Nanobody mutations against an AraC family regulator

The surface this nanobody covers is one face of a helix, hydrophobic in the middle with basic residues alongside, and a neighbouring loop. It belongs to an AraC family transcriptional regulator from Pseudomonadaceae. All structures here are models, and every effect on binding is predicted from their interfaces rather than measured.

Target sequence: MNQPYQLQYTYGFARMALRDQVVFKSIVGLLSGRTLASWAYVEGPADLLVEGEEGAPRVQLRTAEGEPLWVHWPLRASEVFDCLERAARAIGQRPAQSAGEALRLKHWPAASLLNGDHRYVRLATLLCARTMSLDELCERSGVPRHVAESFVRLMASHEMFQPAEALPAPAEQQAAAPVGLLARIRRSLGLGGASEAGR

Starting nanobody: QVKLQESGGGLVQPGESLTLSCAVSVRLNDGFLFGWYRQAPGKQREMVASITHEGDIDYLDSVKGRFTVSRDNTKNTVKLQMNSLKPEDTAIYYCNALRLKGPDVSEYWGQGTQVTVSS

Backbone model:
């Protein structure tokens, strides 16, 4: 059974026979609920690409963020588990450095994604109400940055953000000054004491 | 030790149906991937259908919509319903179990059952 707060990532195959794909999928199913992130199979672009040509002694797992990982045949659940954990950590370390990136939720997230976490409810409330950057989200919410980053990654993994074409065009400037640094300084000085939502 | 025994094969006319059954000596929910494979004369064995321990099912493209894999945990059987049979489905059909839970991976095969669809 999947945990309600679990990040969701995707995986897919390249140059891999049906039987080998089914074995990998079966192992992912056995690991369901025990891995840091949930992993869903997709036929299109995925966070994790699994490759193993017929007859090859091992399978390669690749993310955009991390180094390639390898598991030798026969695929053991413990070894696949280790690789999935490493892949999830690599994906989760994606930089949240786009201080100007506009974020806006499509609609209110499903209750399972929020699971009674008042910090996630507050973040969702803000991003449903208006378009803002991650830096603005942290400033307005008062939620620690790592929590806000986790929320943003979770929403992105479930395709909950409006596409850039549907949002107000950000004021993009050439070689902009390090706005993130200046914004952090202002936030540390000017953050109101946003209180934690009561129960 | 896992033992697999197939039954239900036979000779049929095109368009007819057969149900293959695989009796399994262990509980079906013990971390096994079950599958049906077939091997026609002169061809390599190919996976036809599979069902994971959690109930996820995959099919070979050429049998999708015609074949249905299922399992019956109370009878410890895995079944393959084969509808709209064609001469190209003629093969020996094998039940397969792959134990993925635990420190080692073990694979088990039945002896096979012949399916012949007259041309």

Numbering is sequential along each chain, not by an antibody scheme. At the start, the nanobody's Leu33, Met47, Leu98 and Leu100 cover the target helix around Val22, Val23, Ser26 and Ile27. Its Asp58, Asp104 and Glu107 form salt bridges with target Lys25, Arg76 and Arg19, respectively. Each round mutates the best design so far and is compared with it.

Round 1 pairs Gly31→Ile in CDR1 with His53→Arg in CDR2, and is predicted to diminish binding sharply. Gly31 grazed target Leu30, but isoleucine finds no lasting partner. Arginine keeps little of the histidine's packing on target Gly29 and Leu30. Nanobody Phe32 joins the interface while Thr52, Glu54 and Leu100 lose contacts, suggesting that the loops shift.

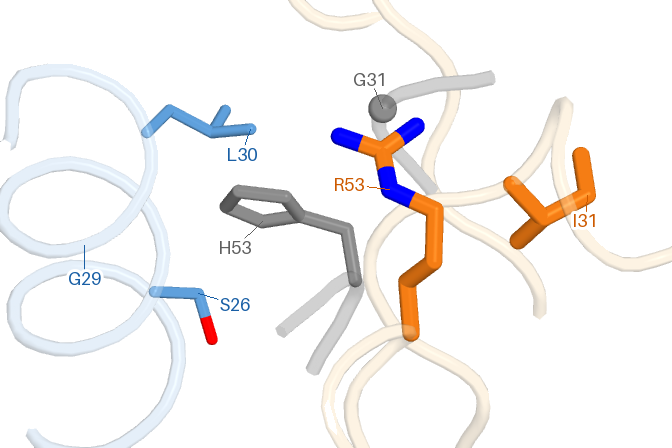
His53→Arg and Gly31→Ile near target Ser26, Gly29 and Leu30, with old side chains gray, new ones orange and target residues blue. In every panel, a dashed line is a polar contact in that particular model; some don't hold up in repeat predictions, and the text doesn't count them.

Round 2, Gly31→Leu with Glu54→Asp, is also predicted to diminish binding greatly. Leucine holds no steady contact, and the shorter aspartate no longer reaches target Gly29. Nanobody Phe32 again moves in as Thr52 and Leu100 leave target Ser26. Replacing the flexible glycine may be the common cause.

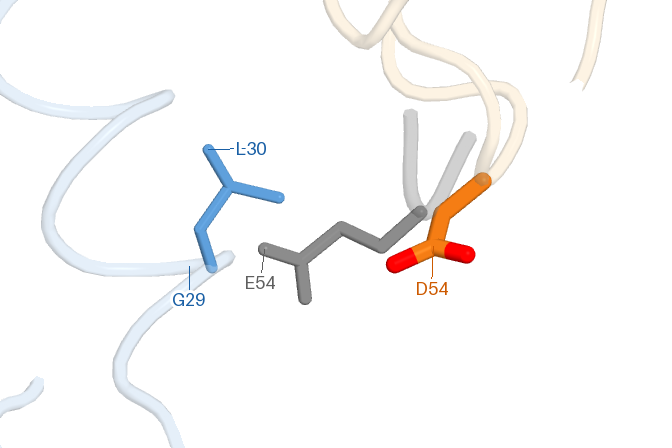
Glu54→Asp beside target Gly29 and Leu30.

In round 3, Ser50→Val in CDR2 and Glu107→Trp in CDR3 strongly diminish predicted binding. The complex cannot be modelled reliably. Ser50 only brushed target Val22, whereas Glu107 paired with target Arg19, a salt bridge tryptophan cannot make.

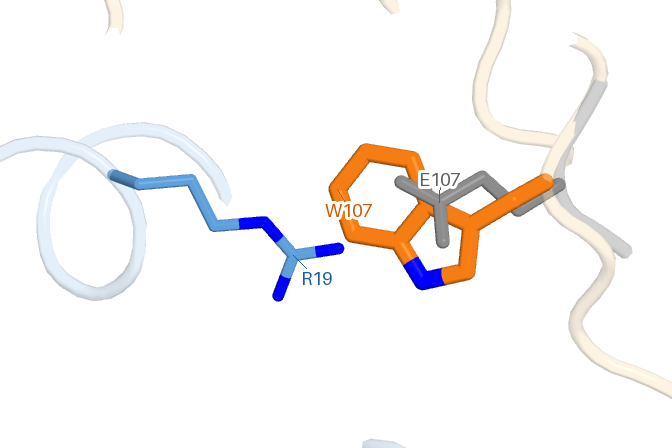
Glu107→Trp near target Arg19, overlaid on the earlier design's pose.

Round 4 tries Leu100→His and Asp104→Asn in CDR3, and predicted binding diminishes steeply. No dependable pose emerges. Histidine is probably too polar to replace leucine against target Ile27, and asparagine lacks the charge that paired with target Arg76.

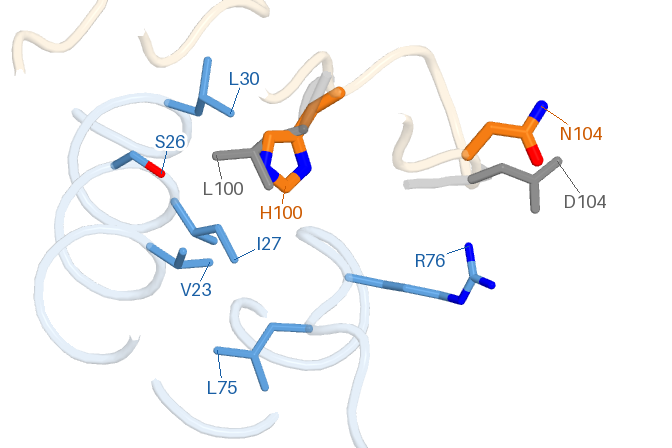
Leu100→His and Asp104→Asn with target Ser26, Ile27 and Arg76.

Leu33→Phe in CDR1 and Val105→Tyr in CDR3, round 5, are predicted to diminish binding substantially. Leu33 lay against target Val22, Val23 and Ser26, and Val105 against target Pro74 and Arg76. Aromatic rings may crowd these sites, though the model is too uncertain to show it.

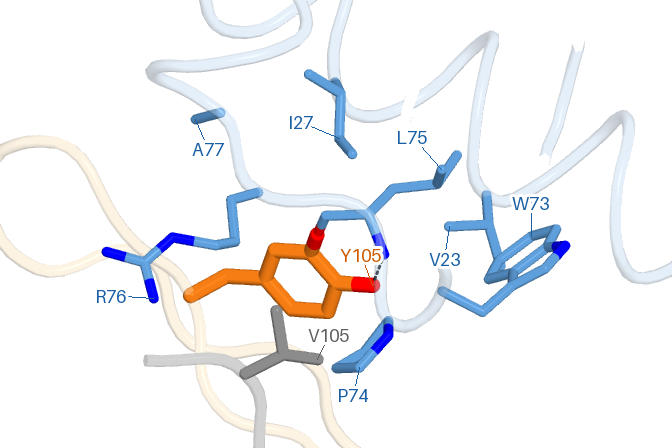
Val105→Tyr beside target Pro74 and Arg76.

With Leu100→Val and Glu107→Arg in round 6, predicted binding is greatly diminished. The nanobody has no clear placement. Valine offers less reach toward target Ile27, and arginine would set a positive charge against target Arg19.

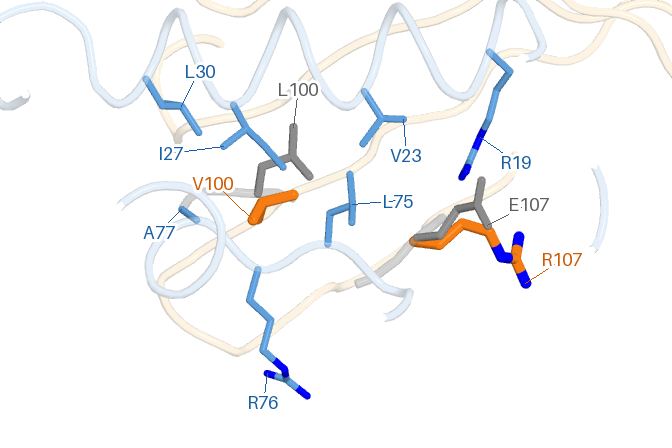
Leu100→Val and Glu107→Arg near target Arg19 and Ile27, superimposed on the earlier pose.

Round 7 combines Leu98→Phe and Leu100→Ile in CDR3, and is predicted to diminish binding markedly. The leucines covered target Val23, Ser26 and Ile27. Both replacements are hydrophobic, so shape may be the problem, but the pose is unresolved. The starting design remains the best so far.

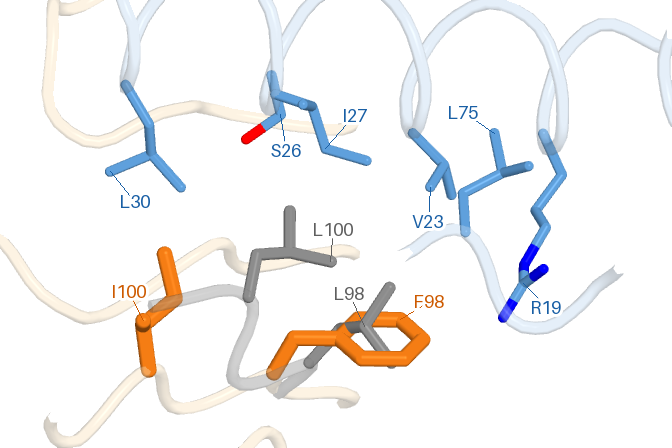
Leu98→Phe and Leu100→Ile near target Val23, Ser26 and Ile27, placed on the earlier pose.

Round 8 combines Leu98→Met and Leu100→Phe, and is predicted to boost binding. Methionine only skims target Arg19 and Val23, but the phenylalanine ring spans target Val23, Ile27 and Leu30, a broader hydrophobic patch than leucine covered. Nanobody Gly102 gains hydrogen bonds to the backbone of target Ala77 and Ser78, and another from its own backbone to Ser78. These gains appear to outweigh the loss of Asp104's salt bridge to target Arg76. Both mutations are carried forward.

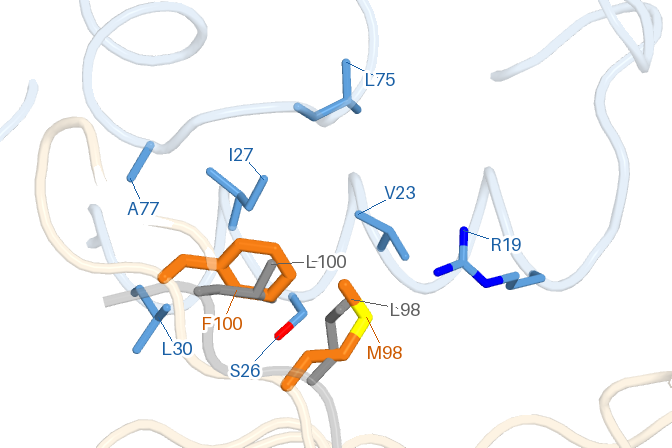
Leu98→Met and Leu100→Phe with target Val23, Ile27 and Leu30.

In round 9, Asn29→Phe in CDR1 and Met98→Phe are predicted to diminish binding severely. There is no trustworthy pose. Asn29 had no regular target contact, and a rigid ring may fit beside target Val23 less easily than methionine does.

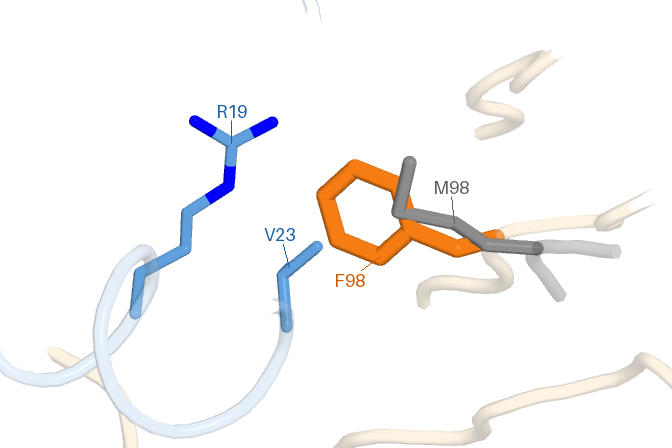
Met98→Phe beside target Arg19 and Val23.

Round 10 brings Asp30→Ser in CDR1 and Asp104→Glu, which together boost predicted binding. Neither position touches the target consistently before or after, so the contacts do not explain the gain. Both are kept in the best design so far.

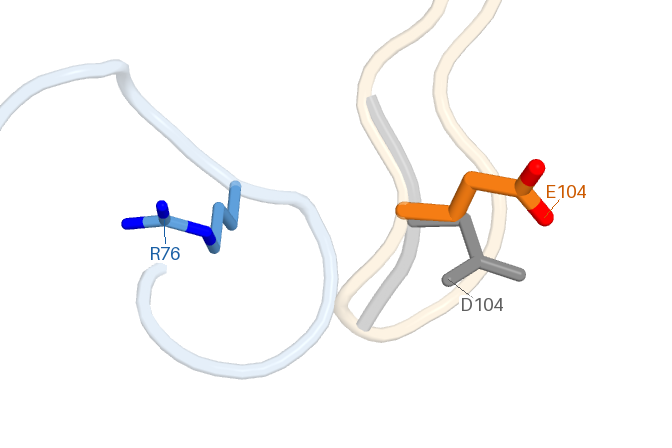
Asp104→Glu near target Arg76.

Met98→Phe with Pro103→Asp in CDR3, round 11, is predicted to diminish binding considerably. Phenylalanine packs against target Arg19 as well as Val23. Aspartate trades proline's backbone hydrogen bond to target Arg76 for packing there and hydrogen bonds to target Ala77 and Ser78. However, nanobody Gly102 loses its backbone pairing and Phe100 leaves target Val23. The new contacts seem to come at the cost of a better loop arrangement.

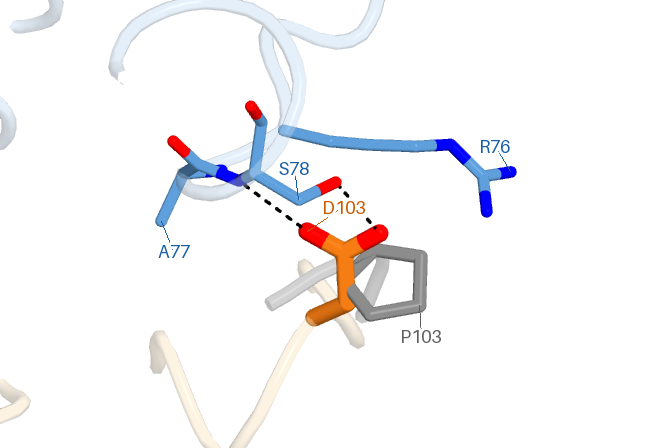
Pro103→Asp with target Arg76, Ala77 and Ser78.

For round 12, Tyr59→Arg in CDR2 and Gly102→Ser in CDR3 heavily diminish predicted binding. Position 59 just brushes target Leu18 either way. Serine loses glycine's hydrogen bonds to target Ala77 and Ser78, although nanobody Phe100 picks up a backbone bond to Ala77. Close backbone pairing may depend on having no side chain at 102.

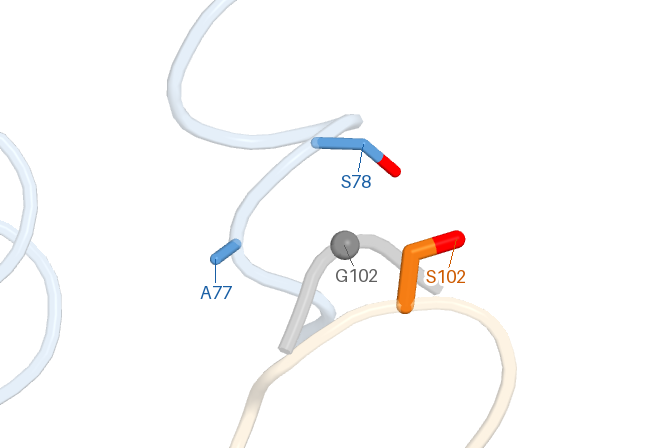
Gly102→Ser beside target Ala77 and Ser78.

Round 13, Glu54→Thr with Glu107→Tyr, is predicted to diminish binding by a wide margin. The docking is uncertain. Threonine may fall short of target Gly29, and tyrosine cannot supply the charge that met target Arg19.

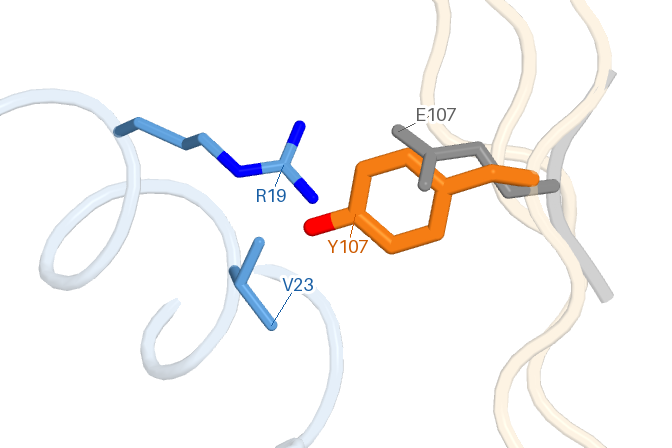
Glu107→Tyr near target Arg19 and Val23, laid over the earlier pose.

Gly31→Ala and Leu33→Gly make up round 14, and predicted binding diminishes drastically. No convincing complex forms in the model. Glycine removes the side chain that covered target Val22, Val23 and Ser26, probably leaving a gap, while alanine may restrict CDR1.

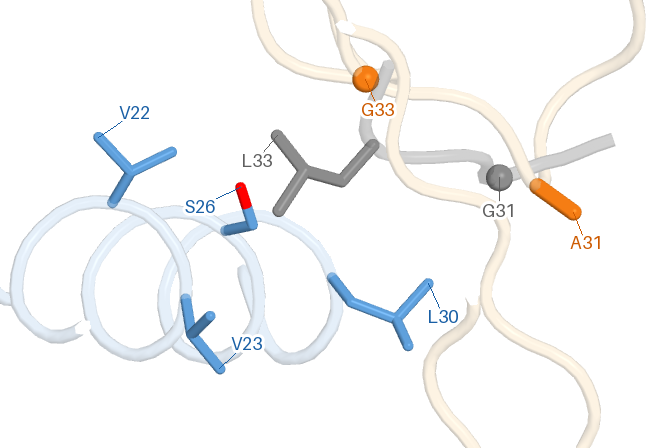
Gly31→Ala and Leu33→Gly with target Val22, Val23, Ser26 and Leu30.

In round 15, Gly31→Leu and Thr52→Ser in CDR2 are predicted to diminish binding sharply. Leucine again finds no partner, and serine, lacking threonine's methyl group, hardly meets target Ser26. Nanobody Phe32 moves onto that residue, while Phe100 loses target Val23 and Gly102 its backbone pairing. A disturbance near CDR1 apparently spreads to CDR3.

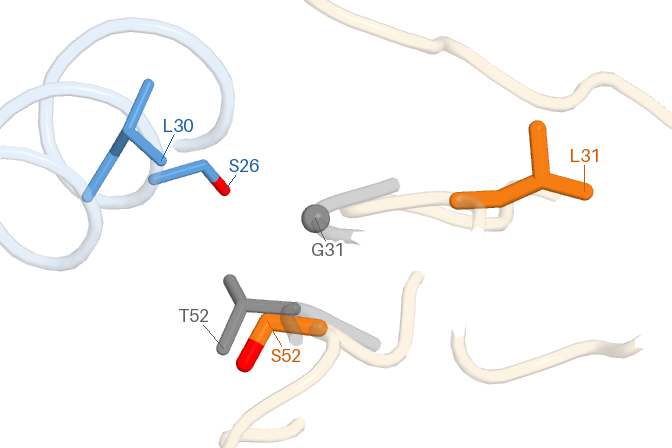
Gly31→Leu and Thr52→Ser near target Ser26 and Leu30.

Round 16 pairs Gly31→Pro with Phe100→Tyr, greatly diminishing predicted binding. The pose is unreliable. Proline would constrain CDR1, and tyrosine could push a hydroxyl into the hydrophobic patch of target Val23, Ile27 and Leu30.

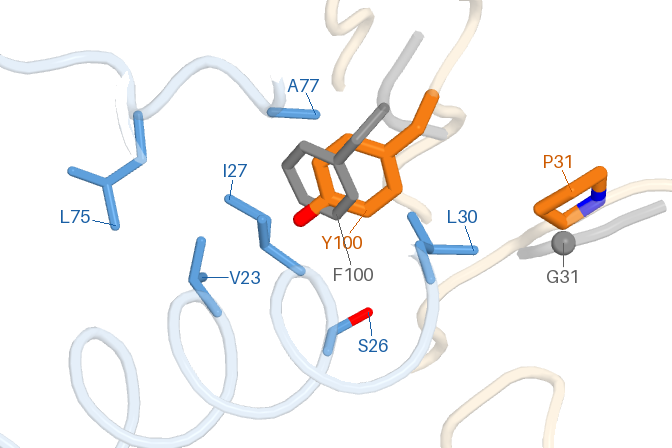
Gly31→Pro and Phe100→Tyr with target Val23, Ile27 and Leu30.

With Ser50→Tyr and Pro103→Gln, round 17 is predicted to diminish binding steeply. The model settles on no firm placement. Tyrosine may be too bulky where serine now rests on target Val22, and losing proline may loosen the loop beside target Arg76.

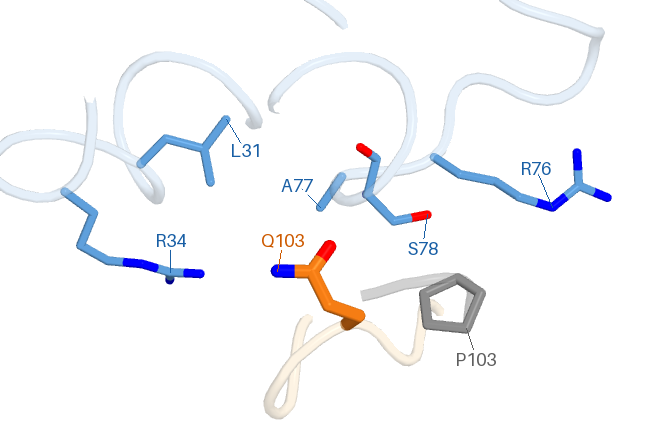
Pro103→Gln near target Arg76, Ala77 and Ser78, overlaid on the earlier pose.

Round 18 tries Leu33→Arg and Met98→Leu, and predicted binding is strongly diminished. No credible pose results. Leucine restores the starting residue beside target Val23, so the likelier cause is arginine, which would bury a charge against target Val22 and Val23.

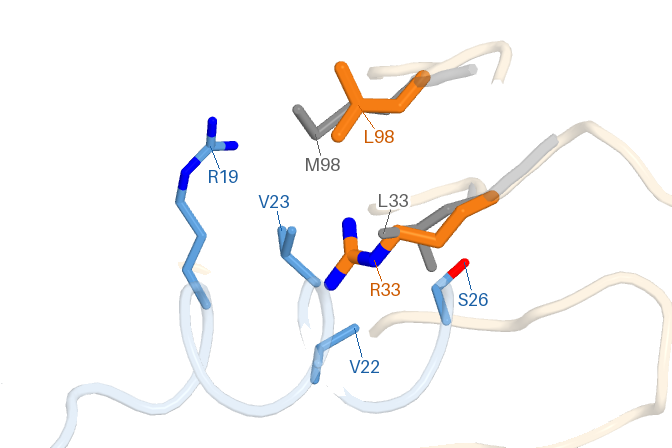
Leu33→Arg and Met98→Leu near target Val22, Val23 and Ser26, superimposed on the earlier pose.

The best design overall comes from round 10 and carries Asp30→Ser, Leu98→Met, Leu100→Phe and Asp104→Glu. Its interface is modelled with confidence, and it is predicted to bind far better than the start.

Final nanobody: QVKLQESGGGLVQPGESLTLSCAVSVRLNSGFLFGWYRQAPGKQREMVASITHEGDIDYLDSVKGRFTVSRDNTKNTVKLQMNSLKPEDTAIYYCNAMRFKGPEVSEYWGQGTQVTVSS

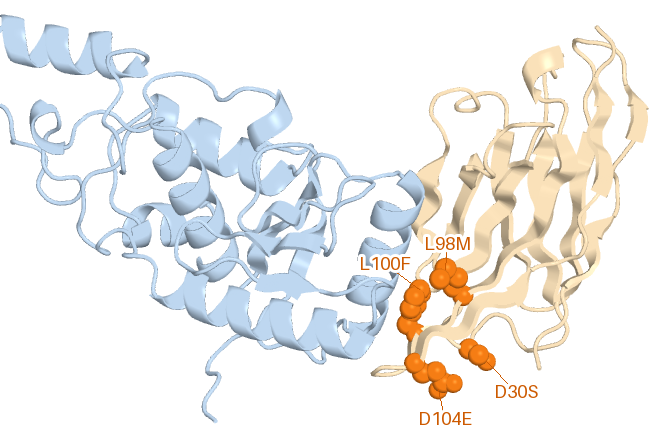
The final complex, with the target pale blue, the nanobody pale orange and side chains that differ from the start as orange spheres.

Because mutations always came in pairs, preferences at single positions are inferences. On the target helix, the predictions favor well-fitted hydrophobic side chains from the nanobody: Leu33 and Met47 around target Val22, Met98 on Val23, and Phe100 across Val23, Ile27 and Leu30. They favor acids opposite the helix's basic residues, with nanobody Glu107 at target Arg19 and Asp58 at Lys25. At target Arg76, Ala77 and Ser78, they favor backbone hydrogen bonds from nanobody Gly102 and Pro103, with Val105 packing alongside, and a salt bridge there appears dispensable.

Elsewhere on the nanobody, the predictions favor keeping glycine at 31, a small serine at 50, and Thr52 and Glu54 against the helix. They argue against phenylalanine at 98, polar or beta-branched residues at 100, enlarging or removing the side chain at 33, and giving up the negative charge at 107.